The challenge at this site is to satisfy polar backbone and greasy side chains together. The target, a DUF6314 domain-containing protein from Leuconostoc, presents a strand edge whose amides need hydrogen-bond partners, beside aromatic and aliphatic side chains interspersed with charged ones. A binder has to cover the nonpolar surface without stranding the polar groups. All structures and effects on binding here are computed predictions, not measurements.

Target sequence: MMNLKQFFSGQWDITRTITDSDKRLYATVRGTANFCHHTQNALILEEKGQVSLVDTGRNLDFTRQYIYVFDQQGMSIYFHDDITANNGLYQAYDWDDKSKQLQPRDKYLCSLDVYDAQFHLENAKTFWQNTDVVGPHKDYHVKTIFTRKNA

Starting minibinder, 66 residues: SPRYRPVLVEHPENPALRQALDIHMPGTIVSPASDSVDDDDPDRGAVFLIKPDEDGEPRLYRLVPV

Computed backbone of the complex, before any changes:
């Protein structure tokens, strides 16, 4: 069985594309992700980087944090935001060893917006996360590729 | 106690901040990049939090140090 905590641990470069329902590029992201030890079965993820918005050519710096908790079934991702005290569950995932995928048990609902995400663990140095986001004012796809930084 | 006080921004003047509301995840902190904001822009150097309000509408909050 895959040791998911060991797999995710460490530093990764990220590239992300955000496309709309017409497959047009809406935004790109370059940045880093760092999974640090939290507890025996948990990692803290910090993502940081820059978003480039295609329509305006403008850039934003961003950061966000999550807690990844691992168990025998797979993993669960929690928000990690002390400013608003948001430490609620984002999504829980089941590991499928045959496909090397983490599949969500349920979709994430943020009000009327529905987030449907999955992970594919390609090899020791690469994984990606794909998310479809659909709501009254949202219809886009997010692909994030994580590439392990050299030690 | 929290180190920041979030202050709701009803109508962000910076176009990148307006667009960020479309692509946010809850709990994302954003700042206009220095090359994307005029020197006299009041948002220069400011830090913002993106989260939905109780009705689910994505909102922008300036984080003001306490």
């Amino acid at each position: 069985m895959m040791n998911l905590k060991q797999f995710f641990s460490g530093q990764w470069d990220i590239t992300r594309t955000i496309t709309d329902s017409d497959k047009r590029l809406y935004a790109t992201v370059r940045g880093t992700a760092n999974f640090c030890h939290h507890t025996q079965n948990a990692l803290i993820l910090e993502e940081k980087g820059q978003v480039s918005l295609v329509d305006t050519g403008r850039n934003l710096d961003f950061t966000r944090q999550y807690i990844y908790v691992f168990d025998q079934q797979g993993m669960s991702i929690y928000f990690h935001d002390d400013i608003t005290a948001n430490n609620g569950l984002y999504q829980a995932y089941d590991w499928d060893d045959k496909s090397k995928q983490l599949q969500p048990r349920d979709k994430y609902l943020c009000s009327l917006d529905v987030y449907d995400a999955q992970f594919h663990l390609e090899n020791a140095k690469t994984f990606w996360q794909n998310t479809d986001v659909v709501g009254p004012h949202k219809d886009y796809h997010v692909k994030t590729i994580f590439t392990r930084k050299n030690a | 106690s929290p180190r920041y006080r979030p202050v709701l921004v009803e109508h962000p003047e910076n176009p990148a901040l307006r667009q960020a509301l479309d692509i946010h995840m809850p709990g994302t902190i954003v700042s206009p990049a220095s090359d994307s904001v005029d020197d006299d822009d009041p948002d220069r150097g400011a830090v913002f939090l993106i989260k939905p309000d109780e009705d689910g509408e994505p909102r922008l909050y300036r984080l003001v140090p306490v």

In the starting model, binder Ile29, Ser31 and Ala33 pair through their backbones with target Thr63, Asp61 and Asn59. The binder's first helix lies against target Ile18, Tyr26, Leu53 and Leu60, and the following loop reaches target Phe79, Tyr90 and Tyr115. Each design is compared with the template, the best sequence so far. Below, target residues are labelled as such, and all others are the binder's.

## Design 1

Asp55His leaves predicted affinity essentially unchanged. Loop residue Asp55 only grazes target Ser111, while His55 makes a backbone hydrogen bond to it. Elsewhere, Met25 loses contact with target Arg64. The changes may offset each other or simply matter little, and the template stays.

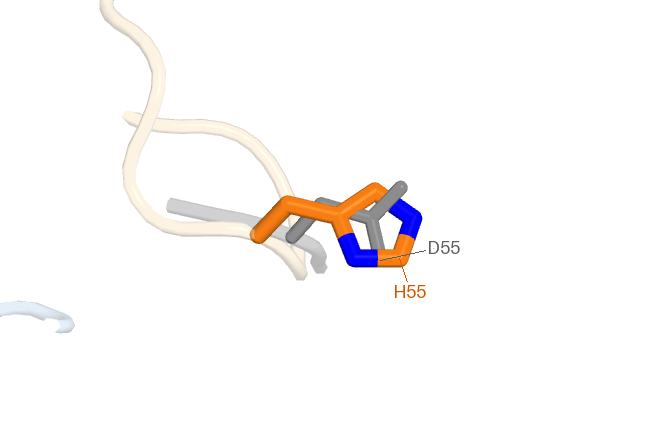
Asp55His, with no target residue near enough to draw; close-ups show old side chains in gray, new ones in orange and target residues in blue. In every panel, a dashed line is a polar contact in that particular model; a bond that most other predictions lack is treated as absent in the text.

## Design 2

Ile29Val/Val30Glu ranks far lower. Both edits fall in the second strand, where Val29 lacks the backbone pairing of Ile29 with target Thr63. Glu30 brings a carboxylate, less suited to strands than valine, near target Asp61. Ser36 also loses its hydrogen bonds to target Arg58 and Asn59. A loosened strand edge probably outweighs new contacts with target Ile83 and Thr84.

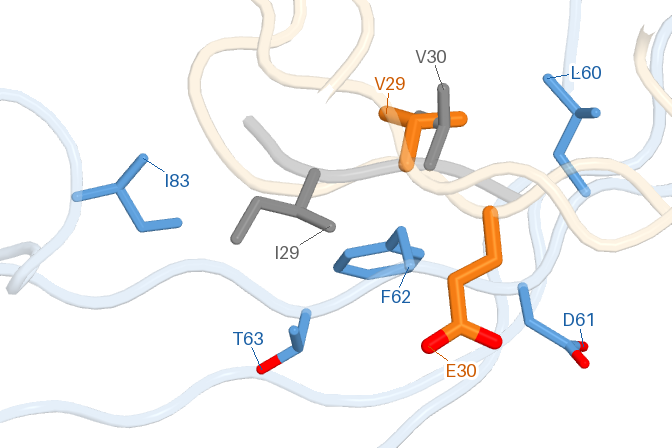
Ile29Val/Val30Glu near target Leu60, Asp61, Phe62 and Thr63.

## Design 3

With Ser31Phe/Leu49Glu, predicted affinity decreases. Phe31 rests against target Asp61 in place of the backbone pairing made by Ser31. In the third strand, Glu49 puts a negative charge close to target Asp81, where leucine makes only light contact. Lost pairing and charge repulsion are both plausible costs.

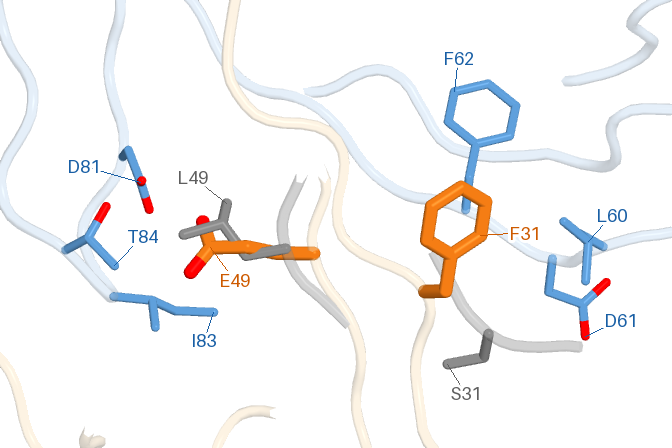
Ser31Phe/Leu49Glu with target Asp61, Asp81, Ile83 and Thr84.

## Design 4

Gly27Lys/Asp55His ranks level with the template. Lys27, in the second strand, lays its long side chain against target Phe79, and His55 again bonds to target Ser111 through the backbone. Thr28 replaces Met25 against target Arg64. Position 27 appears to have room for a side chain, but neither edit is kept.

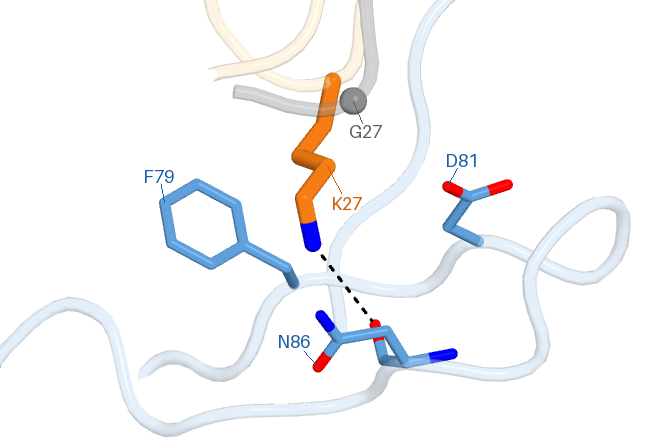
Gly27Lys beside target Phe79, Asp81 and Asn86.

## Design 5

Leu17Arg/Asp55Gln is expected to be a weaker binder. Helix residue Leu17 brushes target Leu60, but neither Arg17 nor Gln55 keeps a consistent target contact. Ala16 also leaves target Leu60, and Ser36 loses its hold on target Arg58. An arginine near that positive residue may unsettle the helix, though this pair cannot isolate the cause.

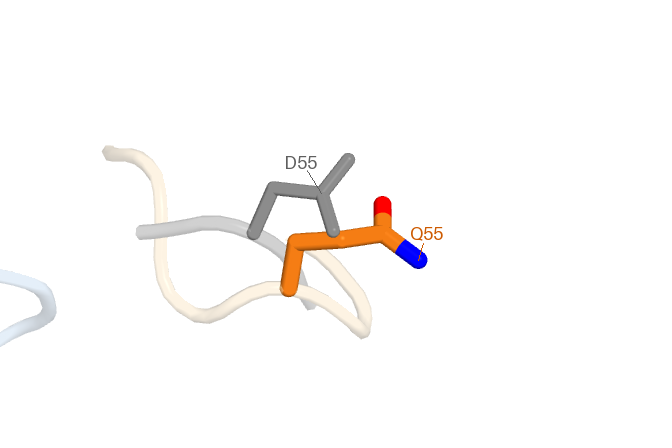
Asp55Gln, with no target residue close enough to be shown.

## Design 6

Ile23Glu/Met25Gly comes out far behind in the prediction, with no reliable placement of the binder. In the template, Ile23 on the helix covers target Ile18 and Tyr26, and Met25 in the loop reaches target Tyr90 and Tyr115. A carboxylate is costly to bury and glycine has no side chain to offer, so the pair probably removes central hydrophobic anchoring.

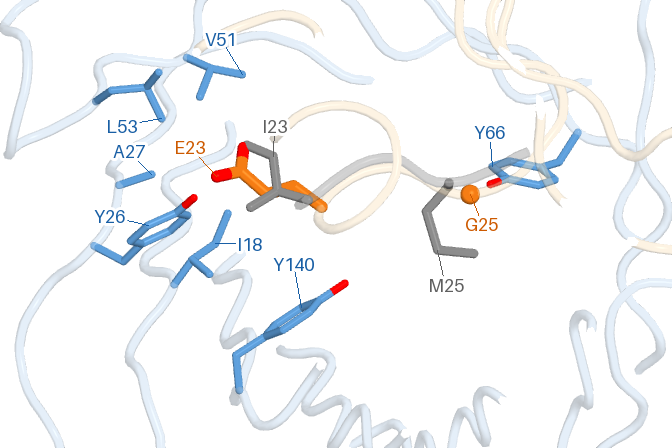
Ile23Glu/Met25Gly with target Ile18, Tyr26, Val51, Tyr66 and Tyr140.

## Design 7

Met25Leu/Pro26Gln is predicted to strengthen binding. Leu25 keeps methionine's contacts with target Tyr90 and Tyr115 and trades target Arg64 for Phe79, while Thr28 takes over against target Arg64. Gln26, like proline, touches target Phe79. Leucine may fit the aromatic cluster more snugly, or replacing proline may relax the loop. Both edits enter the template.

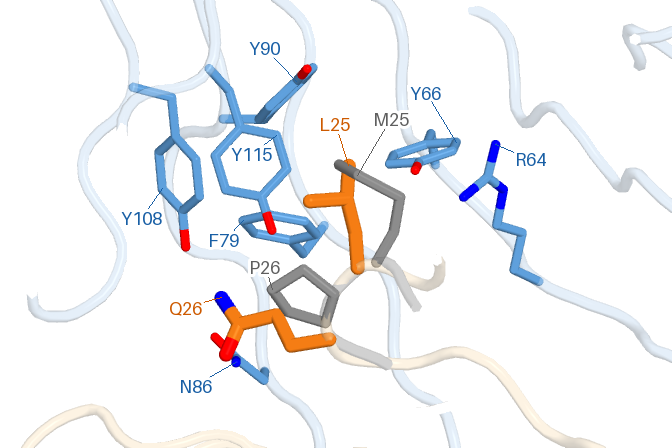
Met25Leu/Pro26Gln among target Arg64, Phe79, Tyr90, Tyr108 and Tyr115.

## Design 8

Pro15Leu/Glu57Gln ranks lower. Leu15 on the helix still meets target Thr56, and Gln57 in the fourth strand still hydrogen-bonds to target Ser111. The losses lie elsewhere, between Gln19 and target Tyr26 and between Leu25 and target Phe79. The edited residues' own contacts do not explain the result.

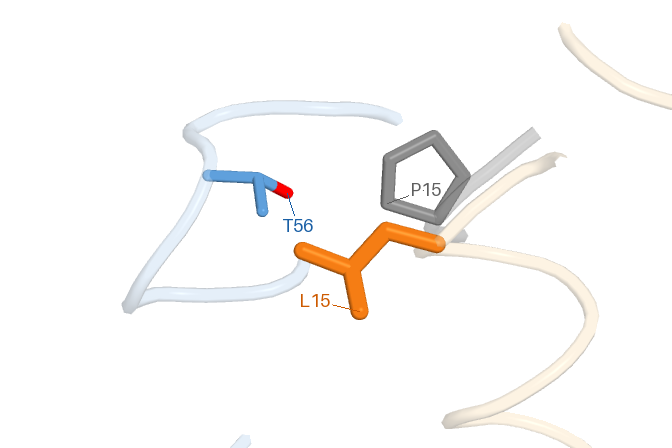
Pro15Leu next to target Thr56.

## Design 9

Ala16Phe/Gly56Thr is expected to be a much weaker binder, and its position on the target becomes uncertain. Ala16 fits against target Arg58 and Leu60, where a phenyl ring may be too large. Gly56 lies near target Cys110 and Ser111, and may need a backbone geometry that threonine disfavors. Either edit could be responsible.

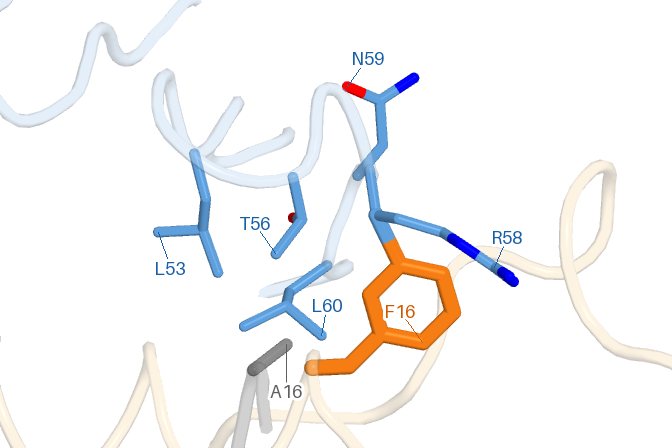
Ala16Phe with target Leu53, Thr56, Arg58 and Leu60.

## Design 10

For Leu21Val/Lys51Arg, predicted affinity decreases sharply. Lys51 rests against target Thr84, and Arg51 adds a hydrogen bond to it and a salt bridge with target Asp81. Val21, like leucine, only skims target Lys138. However, Leu25 loses target Phe79 and Tyr90, and Gln19 loses target Tyr26. The new polar bonds apparently cannot repay the lost aromatic packing; valine's poorer helix propensity may contribute.

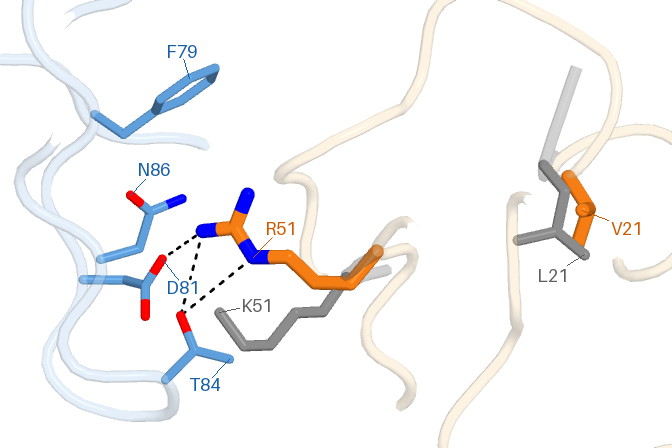
Lys51Arg/Leu21Val, with target Phe79, Asp81, Thr84 and Asn86.

## Design 11

Asp22Met/Ser36Gln makes no appreciable difference to the ranking. Met22 on the helix exchanges a hydrogen bond to target Tyr26 for packing against target His137 and Lys138, keeping the backbone bond to target Tyr140. Gln36 preserves serine's loop bonds to target Arg58 and Asn59 and adds one to target Gly57. Leu25 slips from target Phe79. These look like even trades, and the template stands.

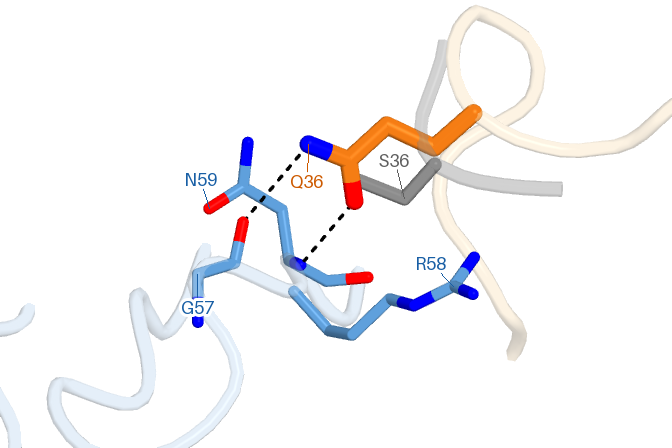
Ser36Gln alongside target Gly57, Arg58 and Asn59.

## Design 12

Pro58Leu comes out ahead in the prediction. Proline in the fourth strand makes only glancing contact with target Lys138, whereas leucine settles against target Cys110. Its nonpolar side chain suits cysteine, and it restores a backbone NH to the strand. Either feature could explain the gain, which belongs to this edit alone. Leu58 joins the template.

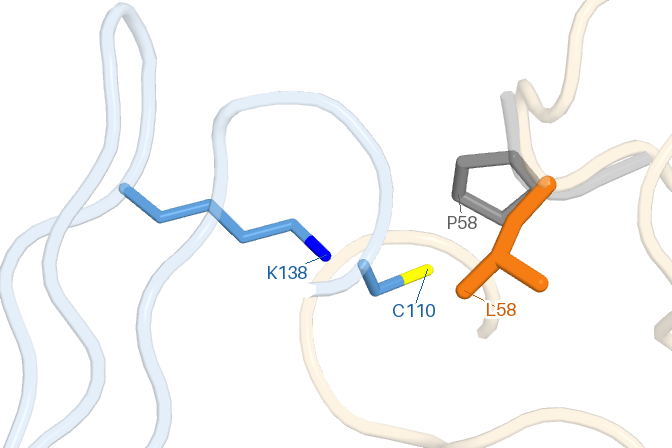
Pro58Leu with target Cys110 and Lys138.

## Design 13

Asn14Ala/Leu49Tyr is predicted to bind about as well as the template. Tyr49 retains leucine's packing against target Ile83 and adds hydrogen bonds to target Asp81 and Thr84. Loop residue Ala14 loses a faint contact with target Arg58, which forms a salt bridge with Asp41. Lost contacts with target Leu60, Phe62 and Lys138 may cancel these gains. Neither edit is retained.

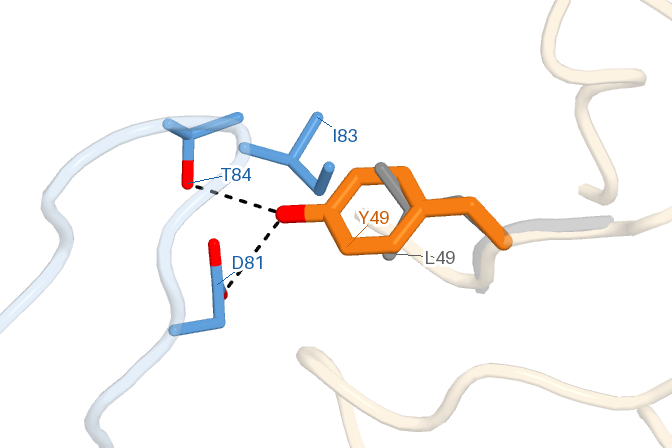
Leu49Tyr beside target Asp81, Ile83 and Thr84.

## Design 14

With Pro32Leu/Ser34Ala, predicted affinity increases. Position 32 stays at the fringe of target Asn59 and Leu60, and loop position 34 has no stable target contact before or after, so contacts offer no explanation. Removing proline might regularize the second strand between the pairing residues Ser31 and Ala33. Both edits are carried into the template.

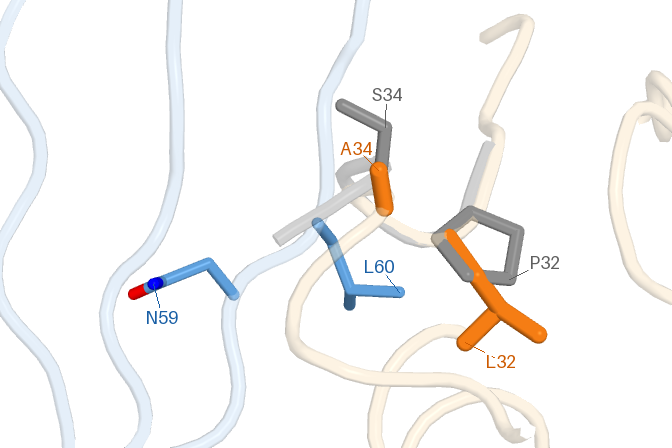
Pro32Leu/Ser34Ala near target Asn59 and Leu60.

## Design 15

Tyr4Leu holds about the same rank. Tyr4, in the first strand, has no persistent target contact, and leucine just reaches target Ile83. Leu21 loses its backbone hydrogen bond to target Lys138 at no evident cost. Position 4 appears peripheral, and the template keeps tyrosine.

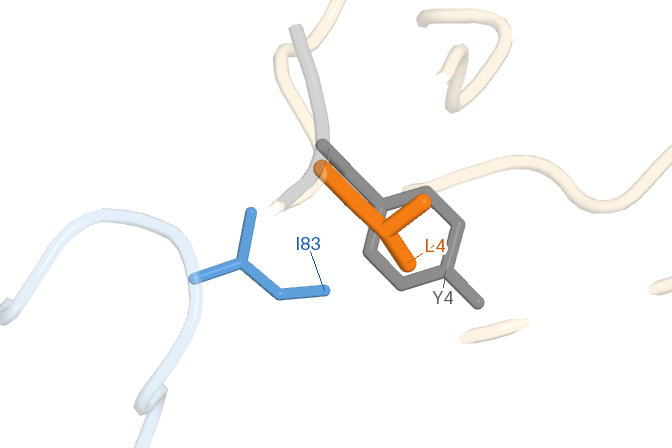
Tyr4Leu near target Ile83.

## Design 16

Leu21Ala/Leu63Gln is predicted to weaken binding greatly. Ala21 lacks leucine's backbone bond to target Lys138, and polar Gln63 in the fourth strand gives up target Ile83. The binder shifts, gaining contacts around target Tyr108 and Tyr115 while Ala16, His24 and Leu25 lose target Leu60, Phe62 and Phe79, respectively. One or both leucines may help hold the binder's shape.

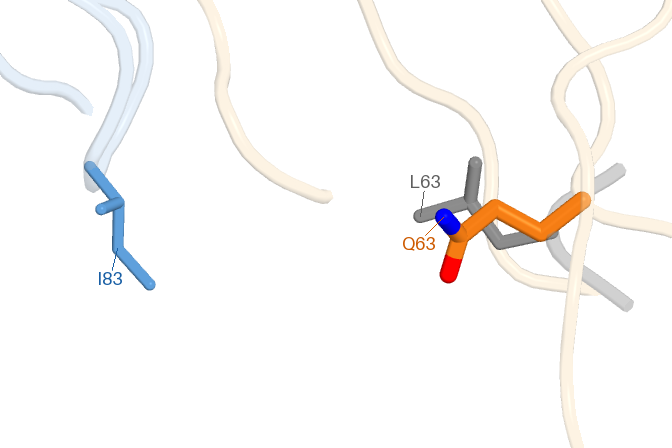
Leu63Gln with target Ile83.

## Design 17

Leu25Val/Leu49Lys comes out behind in the prediction. The shorter Val25 keeps target Phe79 and Tyr115 but exchanges target Tyr90 for Tyr66. Lys49 stays against target Ile83 and forms a salt bridge with target Asp81. Meanwhile, Gln26 loses a hydrogen bond to target Tyr108, and Lys51 leaves target Thr84. Valine may underfill the aromatic cluster, although lysine could share the cost.

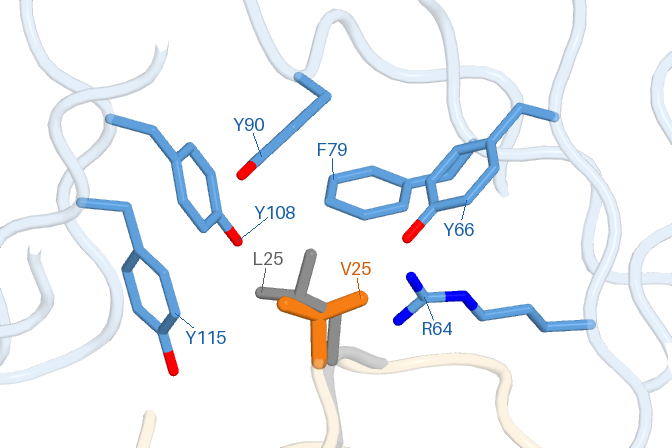
Leu25Val among target Tyr66, Phe79, Tyr90, Tyr108 and Tyr115.

## Design 18

Ser36Leu ranks much lower. Leucine still lies against target Arg58 and Asn59, but the hydrogen bonds to both disappear, and Gln19 loses its packing against target Tyr26. Since glutamine preserves those bonds in design 11, size is an unlikely cause. This loop position seems to need a polar side chain that can bond to the target backbone.

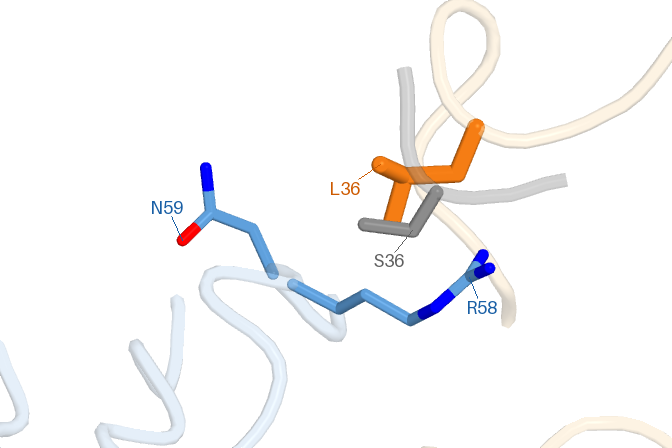
Ser36Leu against target Arg58 and Asn59.

## Design 19

Ala20Val/Leu49Lys is expected to bind far more weakly. Val20 presses against target Leu53 and Leu60, where alanine makes little contact, and Lys49 forms a salt bridge with target Asp82. Gln19, Leu21 and Lys51 lose contacts with target Tyr26, Lys138 and Thr84, respectively. The extra bulk may wedge the helix away, while the loss at target Thr84 recurs in both Lys49 designs.

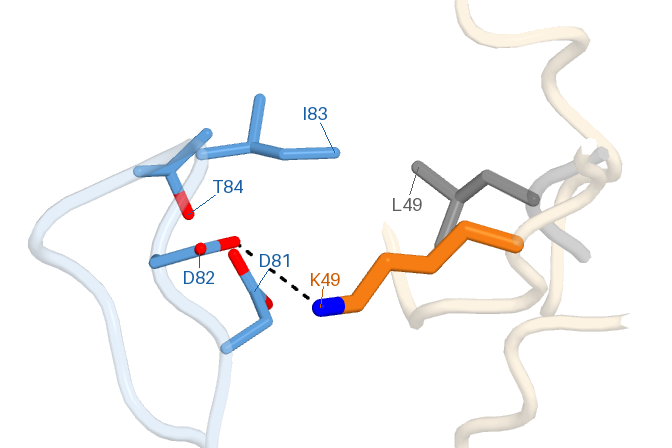
Leu49Lys beside target Asp81, Asp82, Ile83 and Thr84.

## What the predictions favor

The best sequence is design 14, carrying Met25Leu/Pro26Gln/Pro32Leu/Ser34Ala/Pro58Leu. It ranks far higher than the start, and its interface is modelled with confidence.

Final sequence: SPRYRPVLVEHPENPALRQALDIHLQGTIVSLAADSVDDDDPDRGAVFLIKPDEDGELRLYRLVPV

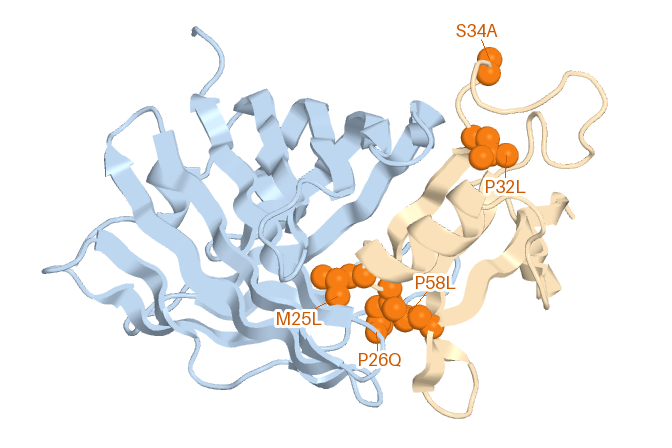
The final complex, with the target pale blue, the binder pale orange and side chains that differ from the start as orange spheres.

The predictions favor intact backbone pairing from Ile29, Ser31 and Ala33 to target Thr63, Asp61 and Asn59, with a polar residue at 36 bonding to the target backbone. Beside this edge, they favor aliphatic side chains: Ile23 against target Ile18, Tyr26 and Val51, Leu25 among target Phe79, Tyr90 and Tyr115, Leu58 against target Cys110, and Leu49 and Leu63 against target Ile83. Alanine appears to suit positions 16 and 20, where the helix approaches target Leu60, and leucine is best retained at 21. Every improvement replaces a proline, at 26, 32 or 58, although the design that replaces Pro15 ranks lower.

The predictions disfavor leucine at 36 and designs that disturb the pairing strand, enlarge the helix alanines, shrink Leu25 or put a charge at 23 or 49. Apart from position 36, these warnings rest on paired edits and are tentative. Added salt bridges to target Asp81 or Asp82 bring no net predicted gain in designs that also lose contacts elsewhere, so preserving the strand pairing and hydrophobic fit comes first.